Student: A proline sits between a histidine and a serine in a loop of our target, a gamma-glutamylcyclotransferase family protein from Bacillaceae. The binder facing it is an antibody Fv, numbered sequentially along each chain.

The target sequence: MHKVFVYGTLRKGGTNEHYLKGASCISNQCWTFGELHDTGFGYPAIKQHPSFKVFGEIYEIDDEQLKLVDELEDYEEGRENNLYDRIKMTVYTNEGEEEVFVYLGRNQLFEKSCLVESGDWLKYLLGE

The starting heavy and light chains: VH: QVQLVQSGAEVKKPGASVKVSCKASGYTFTSSYIHWVRQAPGQGLEYMGWINRETGYANYAQKFQGRVTMTRDTSISTVYMEVRRLRSDDTAVYYCATGFLGLDVWGQGTLVTVSS VL: DIVMTQSPSSLSASVGDRVTITCRASQNVRRKLHWYQHEPGKAPKLLIYAADNLEGGVTSRFSGSGSGTDFTLTISTLQPEDFATYYCLQTNYDSLTFGGGTKVDIK

Co-folded model of the target and the binder:
Amino acid sequence: MHKVFVYGTLRKGGTNEHYLKGASCISNQCWTFGELHDTGFGYPAIKQHPSFKVFGEIYEIDDEQLKLVDELEDYEEGRENNLYDRIKMTVYTNEGEEEVFVYLGRNQLFEKSCLVESGDWLKYLLGE
Amino acid sequence: QVQLVQSGAEVKKPGASVKVSCKASGYTFTSSYIHWVRQAPGQGLEYMGWINRETGYANYAQKFQGRVTMTRDTSISTVYMEVRRLRSDDTAVYYCATGFLGLDVWGQGTLVTVSS
Amino acid sequence: DIVMTQSPSSLSASVGDRVTITCRASQNVRRKLHWYQHEPGKAPKLLIYAADNLEGGVTSRFSGSGSGTDFTLTISTLQPEDFATYYCLQTNYDSLTFGGGTKVDIK
Repeated sequence: MHKVFVYGTLRKGGTNEHYLKGASCISNQCWTFGELHDTGFGYPAIKQHPSFKVFGEIYEIDDEQLKLVDELEDYEEGRENNLYDRIKMTVYTNEGEEEVFVYLGRNQLFEKSCLVESGDWLKYLLGE
Repeated sequence: QVQLVQSGAEVKKPGASVKVSCKASGYTFTSSYIHWVRQAPGQGLEYMGWINRETGYANYAQKFQGRVTMTRDTSISTVYMEVRRLRSDDTAVYYCATGFLGLDVWGQGTLVTVSS
Repeated sequence: DIVMTQSPSSLSASVGDRVTITCRASQNVRRKLHWYQHEPGKAPKLLIYAADNLEGGVTSRFSGSGSGTDFTLTISTLQPEDFATYYCLQTNYDSLTFGGGTKVDIK
């Protein structure tokens, strides 16, 4: 079982939420440091930054679901041209800290991106 | 409570390199971002850059691009800041710092003296 | 890079005075502006974070205000322990930037 932080299309209410069907939600109100960017391709990415927050959710998923999520995020271990890197990072919840997988955007995703100041993808899509 | 403990003072010749360590200790509630700041004698605070100790990714202020390298060793909760091709004007106290809302935890400082 | 301009660069004041220090950013830094107190031989001390939030354990004589490009640190009633150098720091951009500092000396 793996814990994954989701902050974009995989969130509850997002276009890809079905990838997490049947998974336990560990937290639905959590955050990590970073800038949330609208990539311009219809999905967000986190750019590392010490002063901004990205809000999201933590799910516990099995190896099969992790493989499907990796495919969605265009991540393959050891590959040079991934869109995202999967790495373990600290995510903060109301109950403390969790070390979980986070998909971080690579540089090409930020070339024409814009900052989502709220750090909340679903609120951003609603115009909030 | 988080503490940042830095390596001791160093004396270096121009052209050499220096590597200052910063070890995080204490409790679990800490930012993963460690910042480096220096102050030369008679000068103000100068921001150098940050490293995310969980990912190893670093960002450097423009002045230090190409001369400064930040690395980490997660097994001992330590980050390193290295300045290469030292000049006399690199003489300064070097600080590491961290915090969630601002830099509220600082190391004790490391004096680096560059003298011919 | 973002330039942070502090004014004045130095000032002389008496115990009991109200002291005002300004910081101007060359670009919008939102509210990601923080104030530090620095004494020689000690690490800098955070006073105010995110423009106007008082750091825990800091006396309420310190206050901050502003947003965007113009920010102010105020010491309402100067005390002997407040003679130090004060710095603003912006954290809005990839490269963080300190202001040039304001030295507060006894008159």

How do they meet?

Tutor: Every structure and every shift in binding here is computed, with no measurement to confirm it. That proline is target P50, in a loop running from Q48 to F52 that both chains contact. The heavy chain also reaches strands bearing target F33, M89, T90 and Y92. The starting antibody is our first working design.

Student: The first round has heavy E to Q at position 54 and light K to W at position 32. Can this variant out-bind the working design?

Tutor: No, it is predicted to fall short. In CDR-H2, Q54 keeps the glutamate's contact with target M89 and hydrogen bonds to T90. In CDR-L1, W32 still lies against target F52 but loses lysine's hydrogen bond to the S51 backbone. Light CDR-L3 contacts shift too, so neither mutation can be singled out.

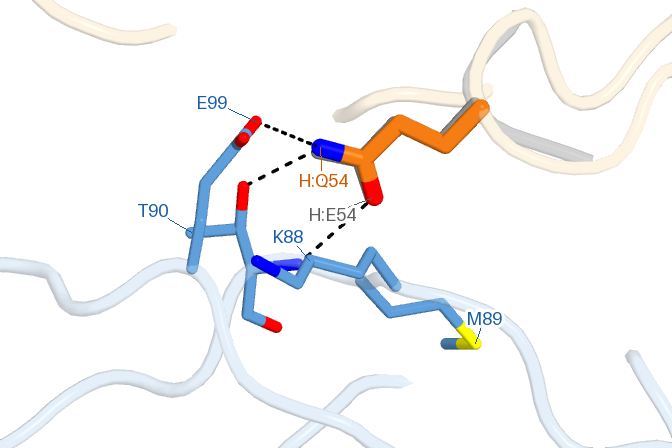
Heavy E to Q at position 54 near target M89, T90 and E99, with the old side chain gray, the new one orange and target residues blue. In every panel, a dashed line is a polar contact in that particular model; the text goes by what most predictions agree on, which may be fewer bonds.

Student: True or false: light Y to F at position 93 costs some binding.

Tutor: False; predicted binding is about the same. This CDR-L3 residue bonds to target H49 through its backbone, which phenylalanine also does, so the hydroxyl seems dispensable. We keep the tyrosine for now.

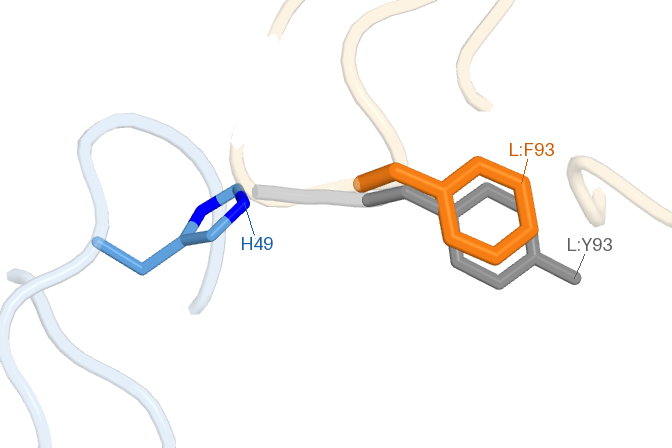
Light Y to F at position 93 beside target H49.

Student: Is light T to A at position 91, with light Y to A at position 93, predicted to be an improvement?

Tutor: Yes, an improvement, and both enter the working design. Light 91 gives up its side-chain hydrogen bond to target S51, but both alanines keep their backbone bonds, to S51 and H49 respectively, and light N92 adds one to H49. Heavy F29 slips off target Y92, and light R30 lies less closely against E117. Perhaps CDR-L3 grips this loop mainly by its backbone and can spare those side chains.

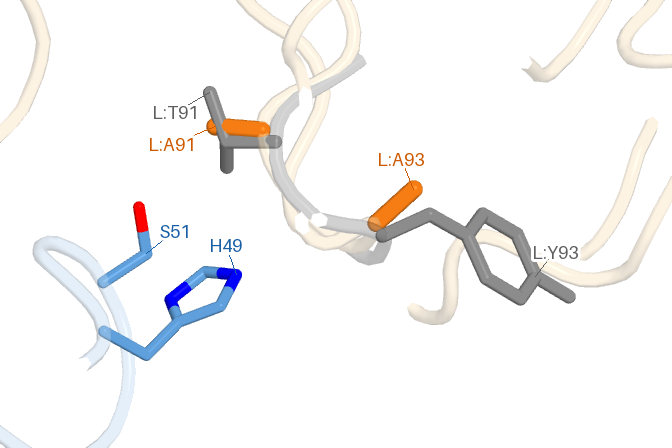
Light T to A at position 91 and Y to A at position 93, with target H49 and S51.

Student: Can heavy E to Q at position 54, plus heavy T to S at position 55, out-bind that design?

Tutor: Yes, the prediction says it can, and both are carried forward. Q54 retains its hydrogen bonds to target T90 and gains one to E99. An amide can donate to that carboxylate, whereas glutamate would tend to repel it. Neighbouring S55 keeps the hydrogen bond to target Q48 but loses threonine's packing against Q48, I87 and M89. The credit belongs to the pair.

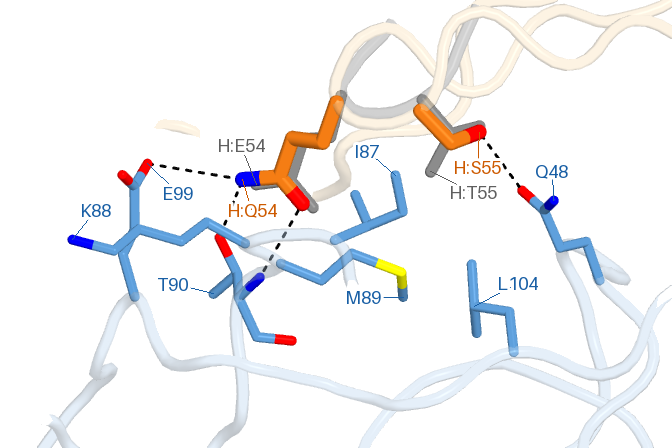
Heavy E to Q at position 54 and T to S at position 55, among target Q48, I87, M89, T90 and E99.

Student: True or false: heavy W to A at position 50, with light R to F at position 30, weakens binding.

Tutor: True, a large loss is predicted, with no reliable bound arrangement. In the working design, W50 of CDR-H2 covers target Q48, H49 and P50, while R30 of CDR-L1 touches F52 and forms a salt bridge with E117. The variant removes both a broad ring and a charge, and either could matter.

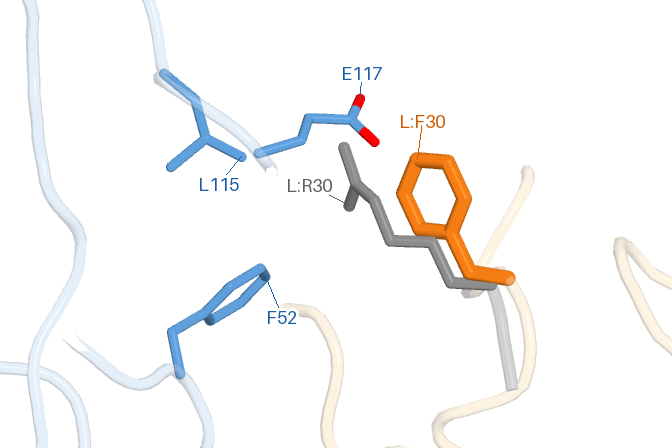
Light R to F at position 30 near target F52, L115 and E117, with the variant overlaid on the earlier pose.

Student: Is heavy W to N at position 50, alone, expected to be an improvement?

Tutor: No, a long step backward, again without a trustworthy pose. This isolates the tryptophan. Asparagine, like alanine, is probably too small to replace the flat surface it offers target Q48 to P50.

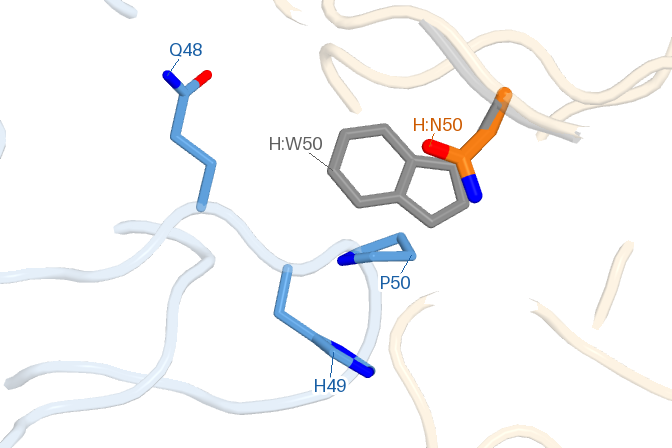
Heavy W to N at position 50 by target Q48, H49 and P50, with the variant overlaid on the earlier pose.

Student: Can light K to W at position 32, by itself, out-bind the working design?

Tutor: No, it ties in the prediction, and lysine stays. W32 keeps contact with target F52, but the bond to the S51 backbone goes, as does light R30's salt bridge. Heavy S31 gains contact with target F33, which may compensate. Those polar links evidently can be given up in this setting.

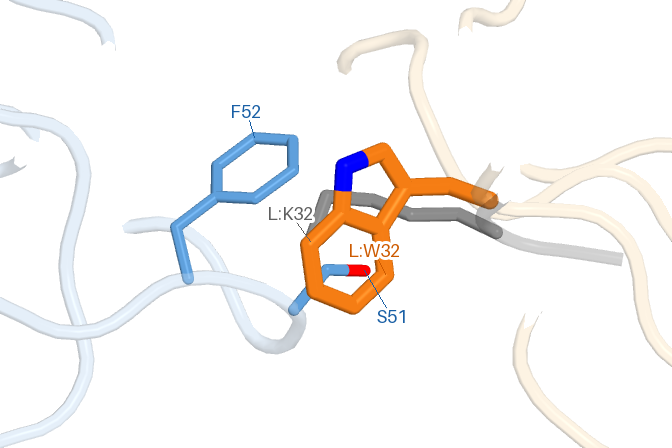
Light K to W at position 32 beside target S51 and F52.

Student: True or false: heavy Q to Y at position 54, with light A to E at position 91, costs binding.

Tutor: True, binding is predicted to drop. Y54 touches target M89 and E99 and still hydrogen bonds to T90 and E99, but loses the bond to T90's backbone. E91 keeps its backbone bond to target S51 and presses against that residue, bringing a charge with no apparent partner. Either change might be responsible.

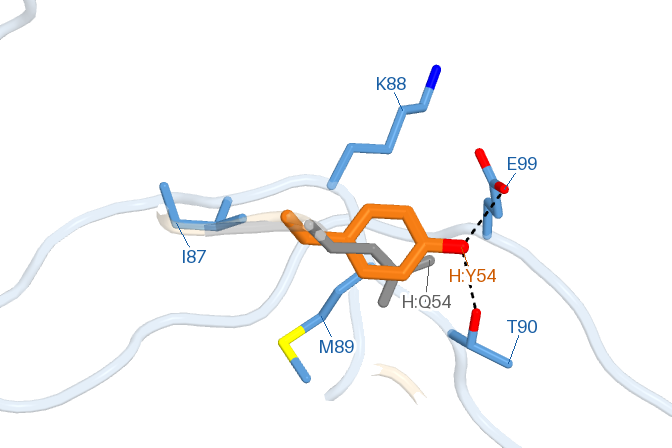
Heavy Q to Y at position 54 near target M89, T90 and E99.

Student: Does heavy F to Y at position 29, with heavy Y to W at position 57, improve the prediction?

Tutor: No, it is roughly equal, so neither is kept. In CDR-H1, F29 only grazes target E97, whereas Y29 meets G96 and bonds to E97 through its backbone. In CDR-H2, W57 rests on target Q48 just as tyrosine does. Extra contact need not bring a gain.

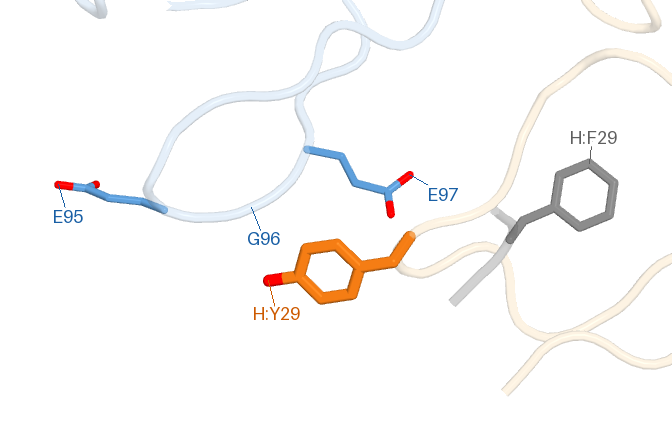
Heavy F to Y at position 29 near target E95, G96 and E97, with the old binder overlaid on the new pose.

Student: Can heavy S to I at position 31 out-bind the working design?

Tutor: Yes, it is predicted to, and it is carried forward. Its own contacts hardly explain why: serine brushes target F33 and Y92, and isoleucine brushes only Y92. However, heavy T30 moves its backbone hydrogen bond from target Y92 to T90 and settles against E97. The branched side chain may reseat CDR-H1.

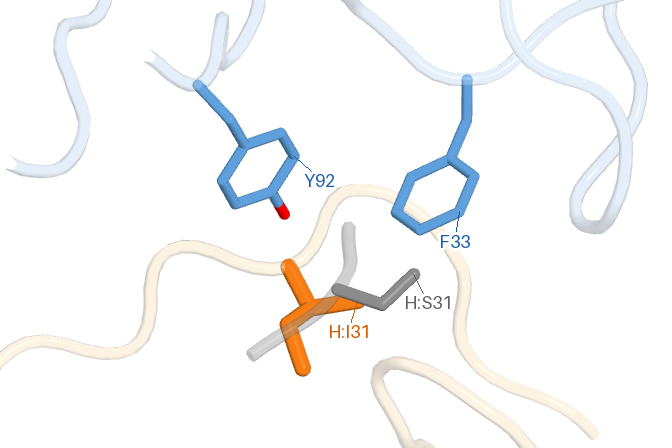
Heavy S to I at position 31 near target F33 and Y92.

Student: True or false: heavy Y to V at position 33, with heavy H to N at position 35, costs binding.

Tutor: True, predicted binding falls sharply, and no dependable pose emerges. Both sit in CDR-H1. Y33 normally lies against target F33, H49 and P50 and hydrogen bonds to the H49 backbone, while H35 touches P50. Proline stacks well against aromatic rings, and this variant removes both rings at once.

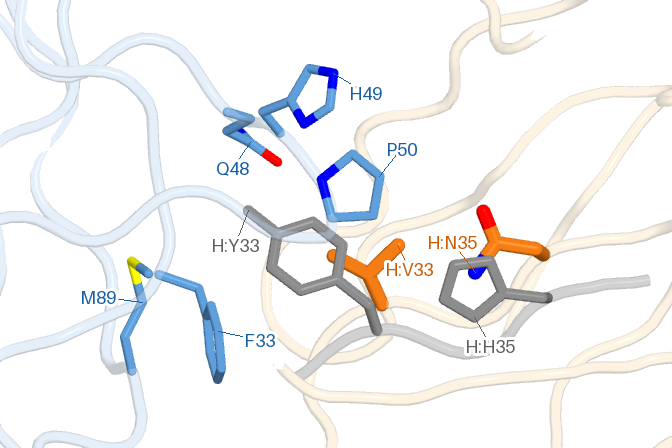
Heavy Y to V at position 33 and H to N at position 35, with target F33, H49 and P50.

Student: Is heavy Y to N at position 33, with heavy S to G at position 55, a predicted improvement?

Tutor: No, it is far worse, and the antibody cannot be placed with confidence. Asparagine lacks tyrosine's ring and reach. Glycine lacks the side chain of S55, which in the working design bonds to target Q48 and now touches I87. Replacing Y33 is common to this round and the previous one, which implicates it without isolating it.

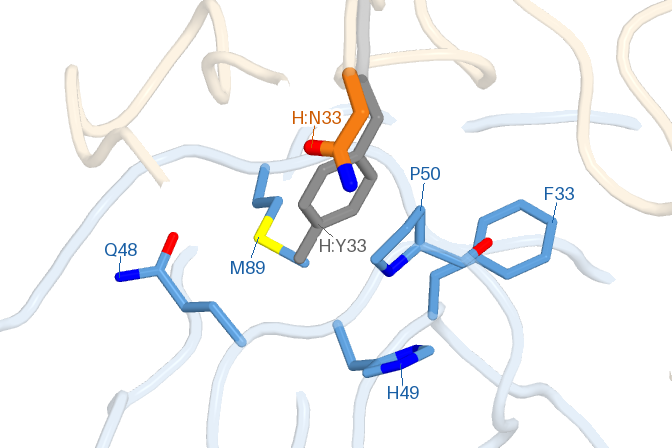
Heavy Y to N at position 33 near target F33, H49 and P50, with the variant overlaid on the earlier pose.

Student: Can heavy F to W at position 100, with light R to F at position 30, out-bind the working design?

Tutor: No, it is computed to fall far short. F100 of CDR-H3 nestles against target W31, F33 and Y92, but W100 keeps only Y92, suggesting a poorer fit. Light F30 loses arginine's F52 contact and salt bridge, merely skimming E117, and light K32 loses its bond to S51. The blame cannot be divided.

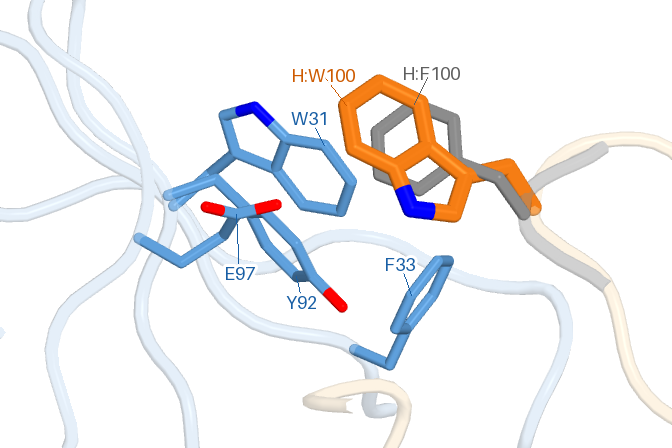
Heavy F to W at position 100 among target W31, F33, Y92 and E97.

Student: True or false: light K to L at position 32, with light D to W at position 94, costs binding.

Tutor: True, the predicted loss is large. In CDR-L3, D94 forms a salt bridge with target K47, despite sitting near the like-charged E35. W94 trades that for contact with K47 and H49 and a bond to the Q48 backbone. L32 keeps target F52 but not the S51 bond. Light R30's salt bridge also goes, and heavy W50 loses contact with H49. Since W32 tolerates similar losses at S51 and E117, I suspect position 94, though leucine is untested alone.

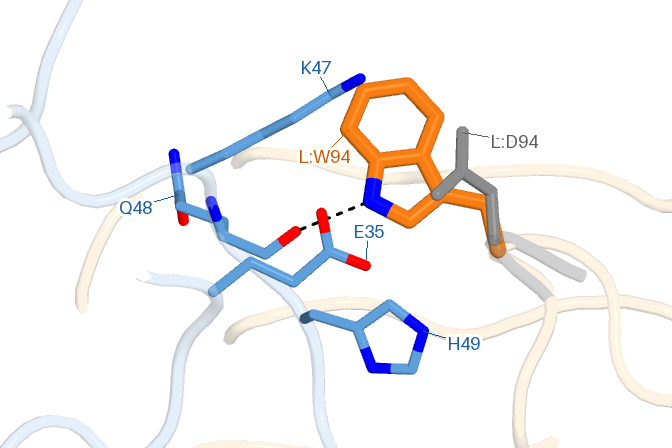
Light D to W at position 94 near target E35, K47, Q48 and H49.

Student: Is light A to T at position 91, restoring the original residue, predicted to be an improvement?

Tutor: No, a step backward. Threonine keeps the backbone bond to target S51 without regaining its side-chain bond, and heavy W50 loses contact with H49. A hydroxyl with no partner may be a liability here.

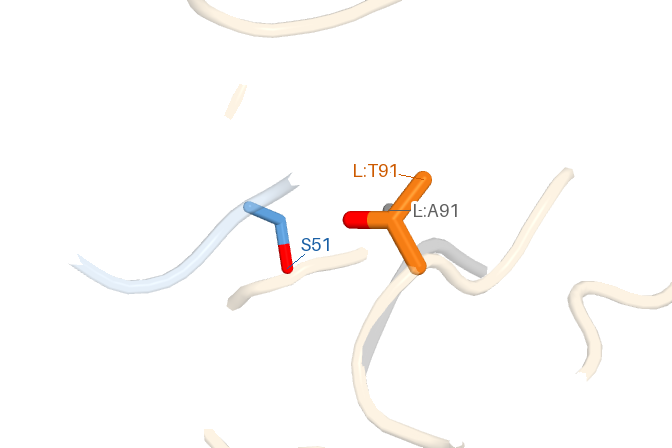
Light A to T at position 91 beside target S51.

Student: Can light A to V at position 91 out-bind the working design?

Tutor: No, a tie is predicted, so alanine stays. Valine keeps the backbone bond and adds packing against target S51, while light R30 draws closer to E117. Valine is about threonine's size, so polarity seems a likelier problem here than bulk.

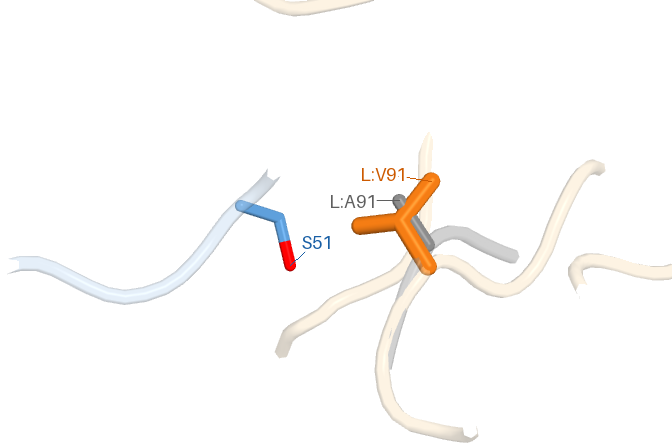
Light A to V at position 91 beside target S51.

Student: Which design comes out best overall?

Tutor: The one with heavy I31, Q54 and S55 and light A91 and A93. It has a confidently modelled interface and is predicted to bind far better than the start.

Its chains: VH: QVQLVQSGAEVKKPGASVKVSCKASGYTFTISYIHWVRQAPGQGLEYMGWINRQSGYANYAQKFQGRVTMTRDTSISTVYMEVRRLRSDDTAVYYCATGFLGLDVWGQGTLVTVSS VL: DIVMTQSPSSLSASVGDRVTITCRASQNVRRKLHWYQHEPGKAPKLLIYAADNLEGGVTSRFSGSGSGTDFTLTISTLQPEDFATYYCLQANADSLTFGGGTKVDIK

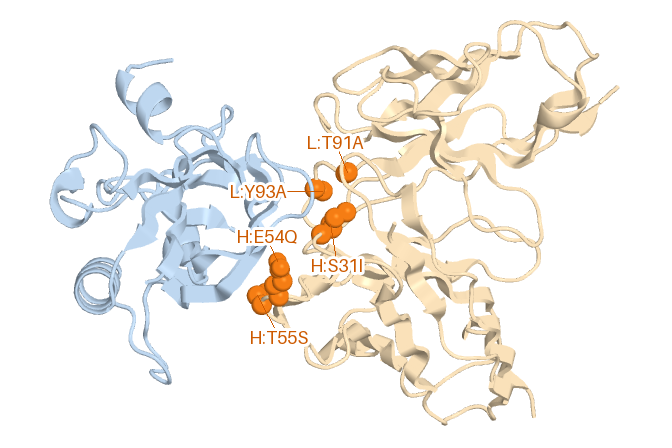
The whole final complex, with the target pale blue, the binder pale orange and side chains that differ from the start as orange spheres.

Student: So what does this target want from a binder?

Tutor: The predictions favor aromatic rings around target P50: heavy W50 most clearly, probably Y33, and possibly H35. They favor backbone hydrogen bonds from light 91 to 93 to target H49 and S51, with a small nonpolar side chain at 91 and no need for a ring at 93. Along the strands, they favor isoleucine at heavy 31 and the pairing of heavy Q54, facing target T90 and E99, with S55, facing Q48.

Heavy F100 against the target's aromatic patch, light D94 opposite K47 and light R30 opposite E117 look worth keeping, though each is changed only alongside another mutation. The predictions argue against shrinking heavy 33 or 50, putting a polar side chain at light 91, or assuming that a bigger ring binds better.